Variants of a minibinder against an FHA domain-containing protein

The target is an FHA domain-containing protein from Cystobacterineae.

Target sequence: MLHRLSSLMSRLQEDREALLREVGWPVLVWDSMPSRPRSVAQVEPPTLKVPIPSRVVEPVVFELCPRFPGRGPEVMVGRSPECDIVLPEATVSRQHARFRPEPHTEVWSVTDLESHGGTFVEGVLIVPGRSTPLFSQASLRLGGAQVVFLQASAFESYARACEVSSRVRLTRW

Starting binder sequence: NPNELRELRFRLTYYDRAGRPRQDQVDYEARGLSAGEIDDLKDHLRFRAMFRGNDVVSVEQLN

Folding the sequences together gives this model.
């Protein structure tokens, strides 16, 4: 299932328990292109001491749920429409990686399926075919696609951080 | 004093996508943040860096 990040954040504020129950945790957050169409906003050089404008970041959120019964609990990720999660990014292999939950726990792992662009966990290229465990939040890269793995608790921490950030004014970065 | 406008200064230390060590200074103006809310703001910096593919080492308050 695909969501917009801002939509999930709003639902969390309205009814926390309903959101936690209804979403198929964990999730992958994909930081896609900004939602503003065709705006060729020149990003000012990083040496300028002008407050960074509040840009709408529209990451998409995928539930790590199998789409097809009988394939077991594994979740396939890739560019192919046959995958459970489809990342339409040219550097992502058709069948790039497989996510698997550990039975009777909430621990998940990722396995690279001999992808062309590789799979990176916390910046480290993982060995194709080898299962790598994931913490409750993990930074991933599948080819050139940057994704963040989040359990429900990590998503709640992120939501709190965003709320605080909305109450401050960035003056330098 | 919760009504006082404060400058909060942080140092973000990380490795970029190419694995190169980087440090940024990040400054905010804020009013009425508790110590726990300052920790939440530091976490927000971590998440922003993570979404860009950076490997965050630390977020350190400078003041």
């Amino acid at each position: 299932m695909l969501h917009r990040l801002s939509s999930l954040m709003s639902r969390l504020q309205e009814d926390r328990e309903a959101l936690l129950r209804e979403v198929g945790w964990p999730v992958l957050v994909w930081d896609s292109m900004p939602s503003r169409p065709r705006s060729v906003a020149q990003v000012e050089p990083p040496t300028l001491k002008v407050p960074i404008p509040s840009r709408v970041v529209e990451p998409v959120v995928f539930e790590l749920c199998p789409r097809f019964p009988g394939r077991g609990p594994e979740v396939m990720v890739g560019r192919s429409p046959e995958c459970d999660i489809v990342l339409p990014e040219a550097t992502v292999s058709r069948q790039h990686a497989r996510f698997r939950p550990e039975p009777h726990t909430e621990v998940w792992s990722v396995t690279d399926l001999e992808s062309h662009g590789g799979t990176f966990v916390e910046g480290v290229l993982i060995v194709p075919g080898r299962s790598t465990p994931l913490f409750s939040q993990a930074s991933l890269r599948l080819g050139g696609a940057q994704v963040v793995f989040l359990q429900a608790s990590a998503f709640e921490s992120y939501a709190r951080a965003c709320e605080v950030s909305s109450r401050v004014r960035l003056t330098r970065w | 004093n919760p009504n006082e406008l404060r400058e909060l200064r942080f140092r973000l230390t990380y490795y970029d996508r190419a694995g190169r060590p980087r440090q940024d200074q990040v400054d905010y103006e804020a009013r009425g943040l508790s110590a726990g809310e300052i920790d939440d703001l530091k976490d927000h910096l971590r998440f922003r860096a993570m979404f860009r593919g950076n490997d965050v080492v630390s977020v350190e308050q400078l003041n």

All structures and binding outcomes described here are computed predictions, not measurements.

Step 1. The starting binder, the first running best, receives Q to T at position 25 and G to A at position 53. Q25, in its second strand, rests against target R172, while loop residue G53 grazes target Q146. The variant is a weaker predicted hit than the running best and is dropped. T25 only brushes target R172 and W173, and A53 makes no steady contact. Binder D27 gains a salt bridge to target R172, but binder F51 loses target Y158. Reduced packing may be responsible, though neither mutation is isolated.

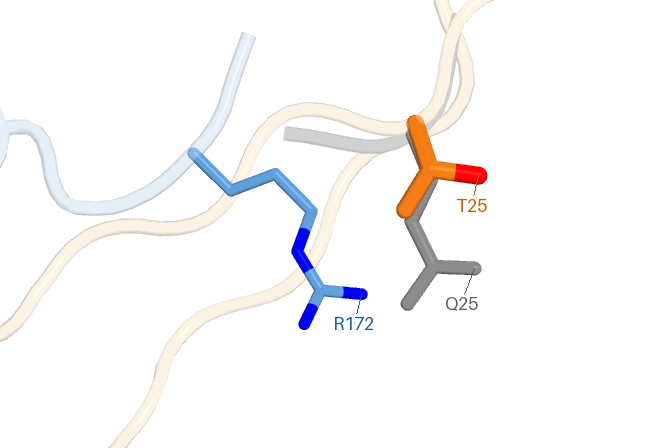
Q to T at position 25 beside target R172, with the old side chain gray, the new one orange and target residues blue. Only one of the repeated predictions is pictured each time, with dashes for its possible hydrogen bonds; the text follows the consensus of the predictions, so the two can differ.

Step 2. The binder's helix receives H to I at position 44 and F to V at position 51. H44 lies against target A161, C162 and S165, hydrogen bonding to the serine, and F51 contacts target V29, V148 and Y158. The mutations are predicted to render the binder far less potent. The variant cannot be placed reliably on the target. Both new residues are beta-branched, which may strain the helix, and isoleucine cannot replace histidine's hydrogen bond.

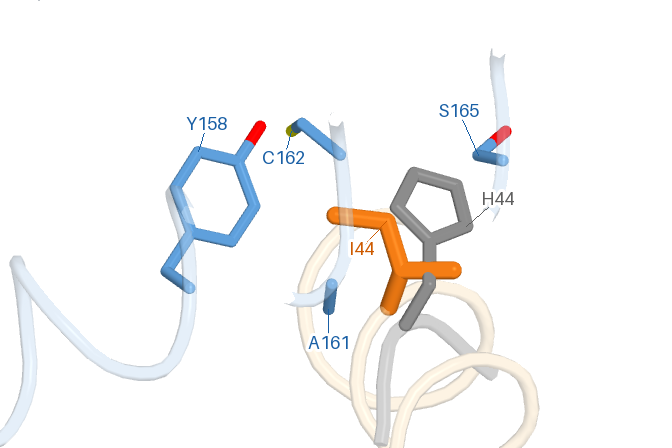
H to I at position 44, with target Y158, A161, C162 and S165.

Step 3. The mutations are L to M at position 12 and Y to E at position 28. L12, in the binder's first strand, grazes target W173, while Y28, in the second, covers target V168, R169 and L170. The computed outcome, relative to the running best, is a large loss. No dependable binding geometry emerges. A carboxylate probably suits the target's valine and leucine poorly, although this step cannot separate the mutations.

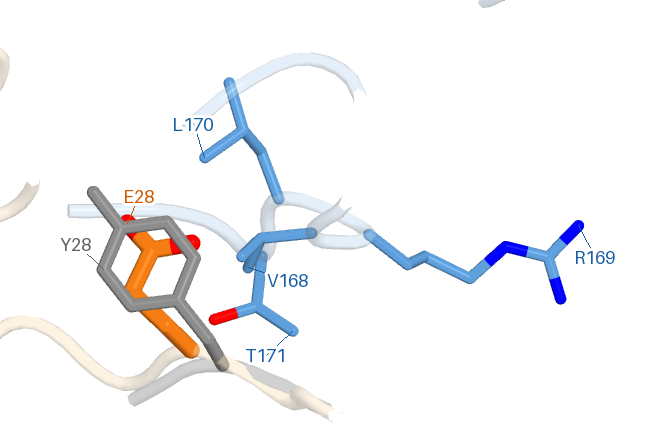
Y to E at position 28, with target V168, R169, L170 and T171.

Step 4. E to W at position 37 replaces a helix residue that contacts target V164 and forms a salt bridge with target R167. This binder is a far weaker predicted hit than the running best. Its placement is uncertain, but tryptophan cannot keep the charge pair and may be too bulky.

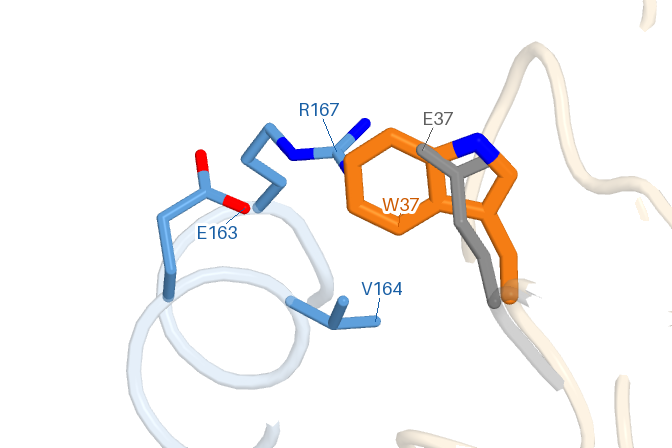
E to W at position 37, overlaid on the earlier pose, with target E163, V164 and R167.

Step 5. D to P at position 43 alters a helix residue that only skims target A161. The mutation is predicted to render the binder far less potent. No reliable complex results. Proline lacks the backbone hydrogen that a helix needs, so it probably distorts the segment carrying binder H44 and F47.

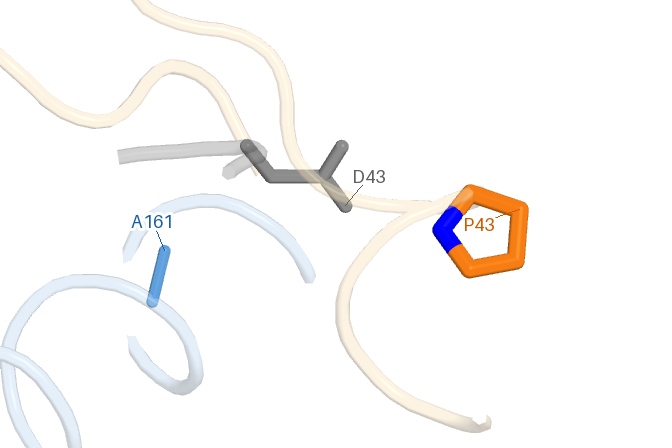
D to P at position 43, overlaid on the earlier pose, with target A161.

Step 6. A to G at position 30 changes a second-strand residue resting on target V168. The modelled outcome against the running best is a large loss. The bound arrangement is unresolved. Glycine removes a packing methyl group and may also loosen the strand.

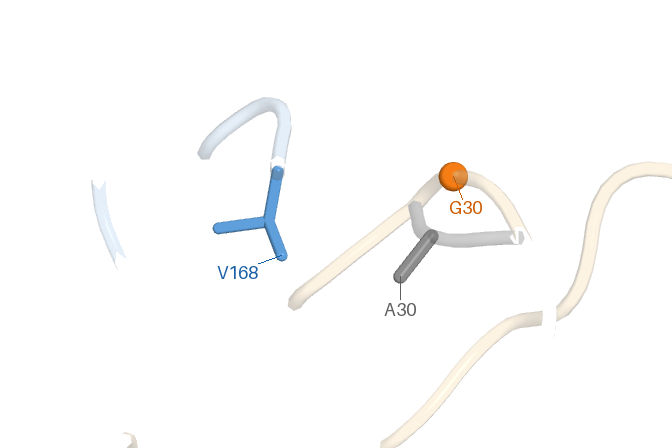
A to G at position 30, overlaid on the earlier pose, with target V168.

Step 7. F to L at position 51 accompanies D to R at position 55. Binder F51 sits on target V29, V148 and Y158, and D55, in the binder's third strand, lies near the like-charged target E122. The variant is a stronger predicted hit and becomes the running best. L51 contacts target V29, P59 and V148, while R55 lightly touches target E122 and G123. Binder F47 and M50 gain packing against target L150 and V148, respectively. Either relief of charge repulsion or repacking could explain the gain.

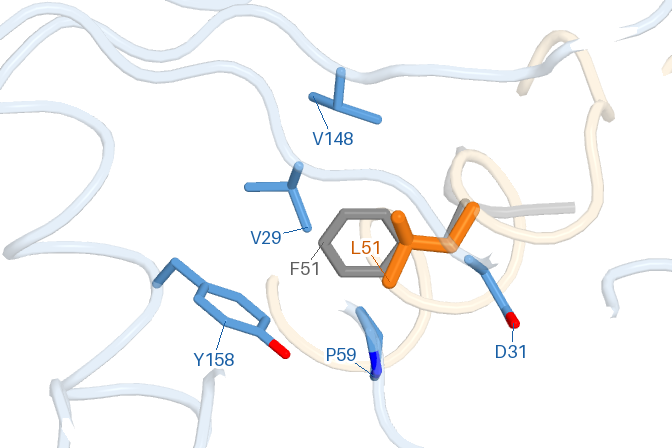
F to L at position 51, with target V29, D31, P59, V148 and Y158.

Step 8. The binder's loops receive R to L at position 17 and G to T at position 53. R17 hydrogen bonds to target S35, and G53 grazes target Q146. The pair leaves predicted potency about the same and is not kept. L17 only brushes target R38 and Q146. Binder T53 and M50 gain backbone hydrogen bonds with target Q146, while binder D40 loses packing against target R160, so the changes may cancel.

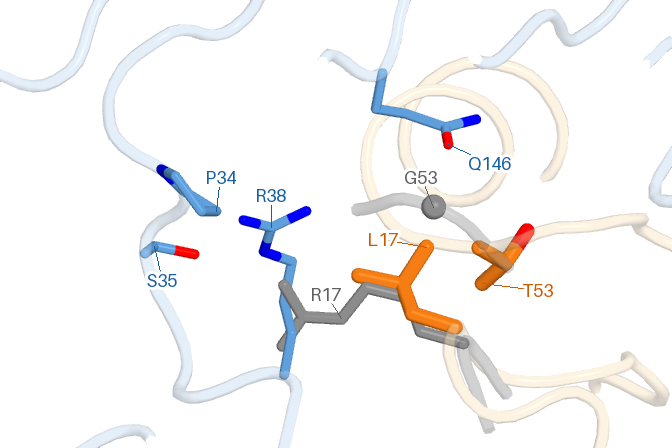
R to L at position 17 and G to T at position 53, with target P34, S35, R38 and Q146.

Step 9. L to F at position 51 restores phenylalanine where leucine contacts target V29, P59 and V148. The computed outcome against the running best is a wash, and leucine stays. F51 reaches target L5, V29, V148, L150 and Y158, but binder F47 loses target L150 and binder M50 loses target Q137. This variant differs from the start only at position 55, which suggests that D to R supplies most of the gain in step 7.

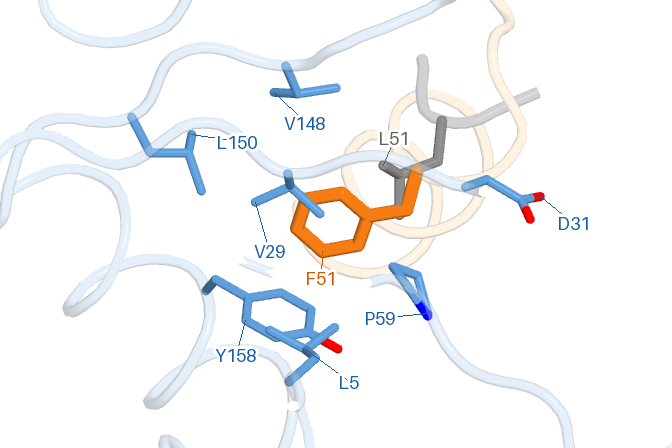
L to F at position 51, with target L5, V29, P59, V148, L150 and Y158.

Step 10. G to T at position 53 accompanies N to E at position 54. The original loop residues lightly touch target Q146 and S139, respectively. The variant is predicted to be a comparable hit to the running best and is set aside. T53 makes a backbone hydrogen bond with target Q146, and E54 meets target G123 and forms a salt bridge with target R141. These polar contacts may do little more than repay the cost of shedding water.

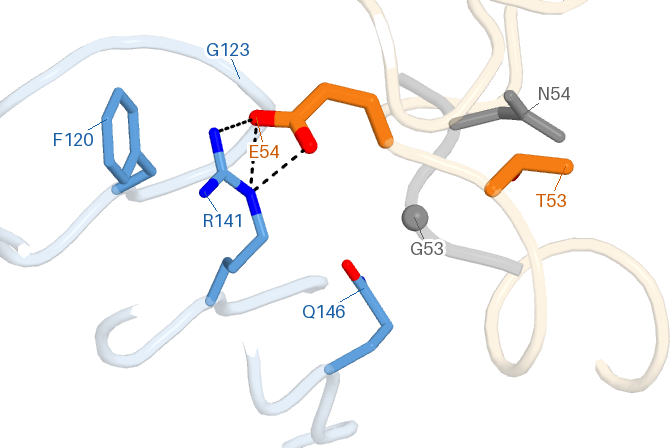
N to E at position 54 and G to T at position 53, with target F120, G123, R141 and Q146.

Step 11. R to Q at position 48 replaces a helix residue lying against target W173. The mutation is predicted to render the binder more potent, and it joins L51 and R55 in the running best. Q48 only grazes target Y158, and binder R17 gains a hydrogen bond to the backbone of target G144. The local contacts do not explain the gain, though removing a positive charge near the target's arginine-rich end may help.

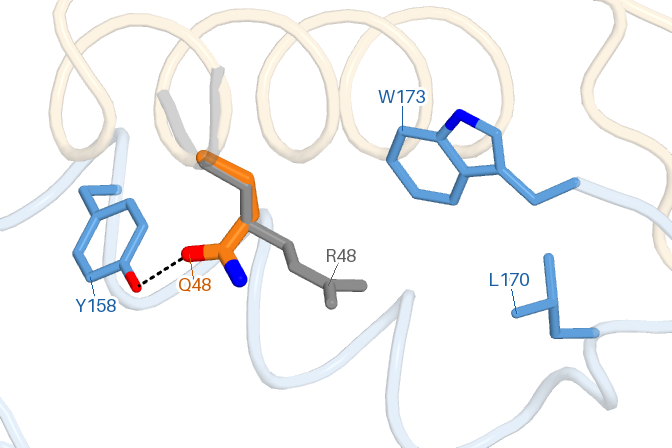
R to Q at position 48, with target Y158, L170 and W173.

Step 12. The mutations are D to E at position 24 and D to N at position 43. Binder D24 leans on and hydrogen bonds to target W173, and binder D43 skims target A161. The predicted outcome is a wash, leaving the running best unchanged. E24 keeps the hydrogen bond without the packing, and N43 brushes target S157 and A161. Both mutations probably preserve enough of the original chemistry.

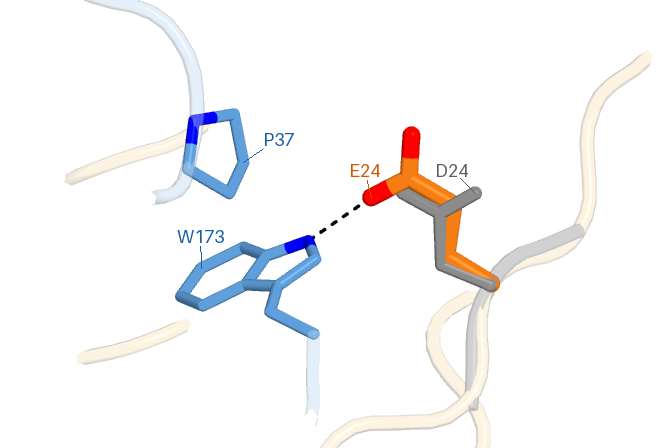
D to E at position 24, with target P37 and W173.

Step 13. L to F at position 51 is now tried alongside binder Q48, where the leucine contacts target V29 and V148. The variant is a comparable predicted hit to the running best, so leucine remains. F51 adds target L5, L150 and Y158, but binder M50 again loses target Q137, and binder R17 trades its bond to target G144 for a salt bridge with target D31. Either hydrophobic residue appears adequate for this patch.

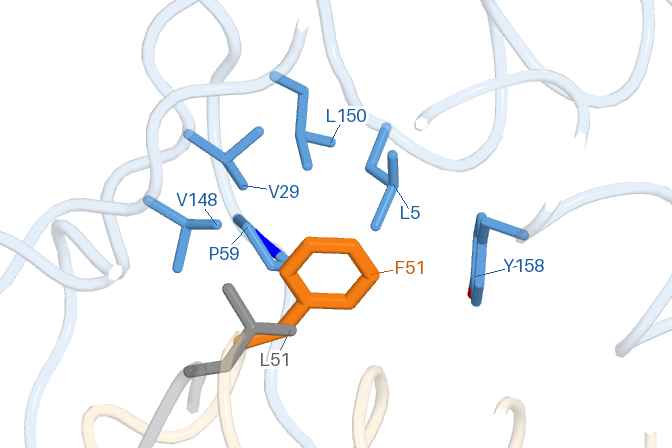
L to F at position 51, with target L5, V29, P59, V148, L150 and Y158.

Step 14. D to S at position 27 accompanies L to I at position 33. Binder D27 pairs its backbone with target T171 and R172 and rests against the arginine, while loop residue L33 contacts target V164. The mutations are predicted to render the binder neither more nor less potent and are not kept. S27 retains the backbone hydrogen bonds, and I33 only grazes target V164 and V168. Strand pairing thus seems to matter more than the side chain at position 27.

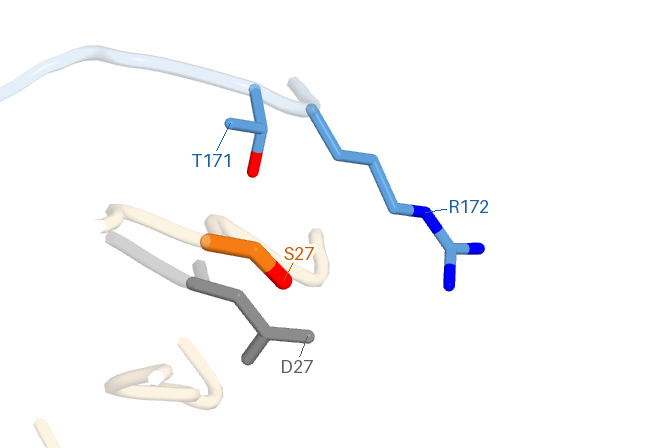
D to S at position 27, with target T171 and R172.

Step 15. The helix receives E to F at position 37 and H to Q at position 44. E37 engages target V164 and R167, and H44 engages target A161, C162 and S165. The computed outcome against the running best is a large loss. No trustworthy pose is found. As in step 4, an aromatic residue removes the salt bridge, which may suffice, although losing the histidine ring could contribute.

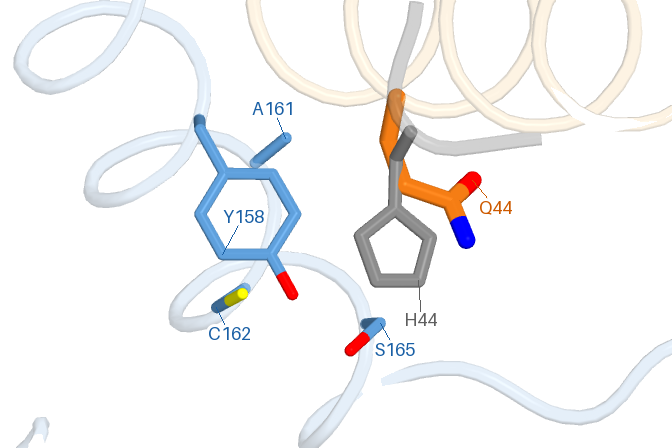
H to Q at position 44, with target Y158, A161, C162 and S165.

Step 16. Y to E at position 28 is tried alone, replacing the ring over target V168, R169 and L170. This binder is a far weaker predicted hit than the running best. Its contacts cannot be assigned reliably. The mutation could account for step 3 by itself, and a possible charge pair with target R169 apparently cannot replace aromatic packing.

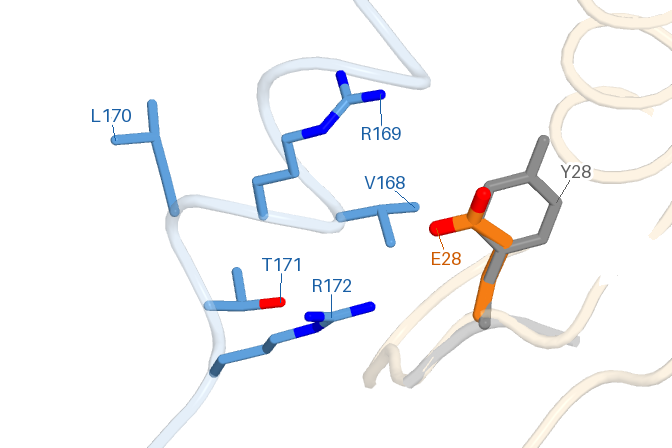
Y to E at position 28, with target V168 through R172.

Step 17. N to D at position 1 accompanies L to I at position 45. Binder N1 has no steady target contact, and helix residue L45 rests against target W173. The pair is predicted to render the binder less potent and is dropped. D1 also makes no steady contact, and I45 still meets target W173, now joined by binder Q48 and R52. Binder R17 loses its bond to target G144. That loss or isoleucine's lower helix preference may be responsible, but neither mutation is isolated.

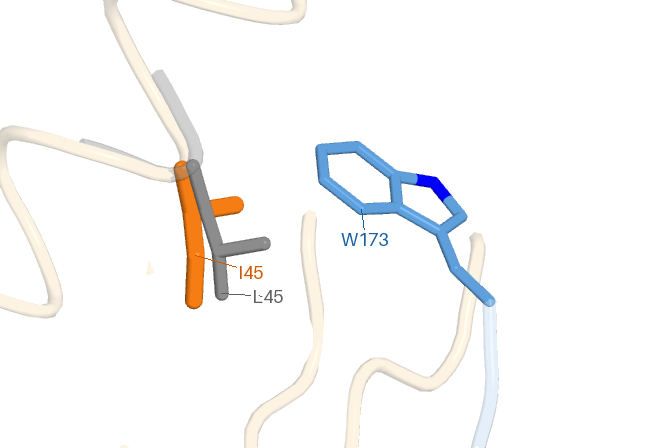
L to I at position 45, with target W173.

The best design overall comes from step 11 and is predicted to bind far better than the start, with a confidently modelled interface. It carries R to Q at position 48, F to L at position 51 and D to R at position 55.

Final binder sequence: NPNELRELRFRLTYYDRAGRPRQDQVDYEARGLSAGEIDDLKDHLRFQAMLRGNRVVSVEQLN

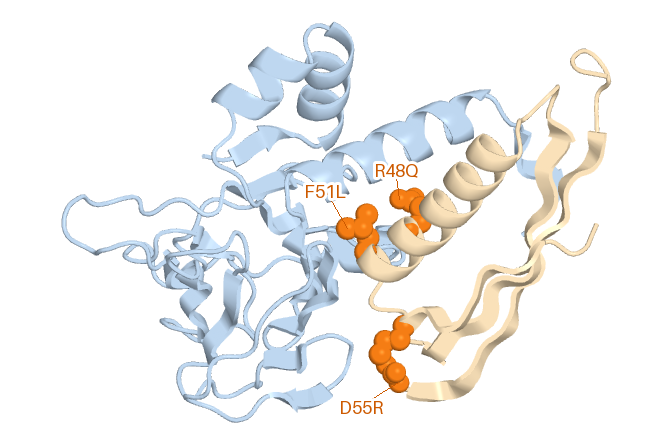
The final complex, with the target pale blue, the binder pale orange and side chains that differ from the start as orange spheres.

The predictions favor a binder that pairs a strand with target R169 to R172 and lays a helix against target Y158 to R167. Binder positions 27 and 29 supply the backbone pairing, supported by aromatic Y28 and small, nonpolar A30 over target V168. In the binder's helix, the favored designs keep acidic E37 opposite target R167, H44 hydrogen bonded to target S165, and L45 against target W173, although positions 44 and 45 are only tested alongside other mutations. Position 51 accepts leucine or phenylalanine over target V29 and V148. Glutamine is preferred to arginine at position 48, and arginine to aspartate at position 55, near target E122. Extra polar contacts from positions 53 and 54 bring no evident benefit. The predictions disfavor glutamate at position 28, glycine at 30, a large aromatic residue at 37 and proline within the helix.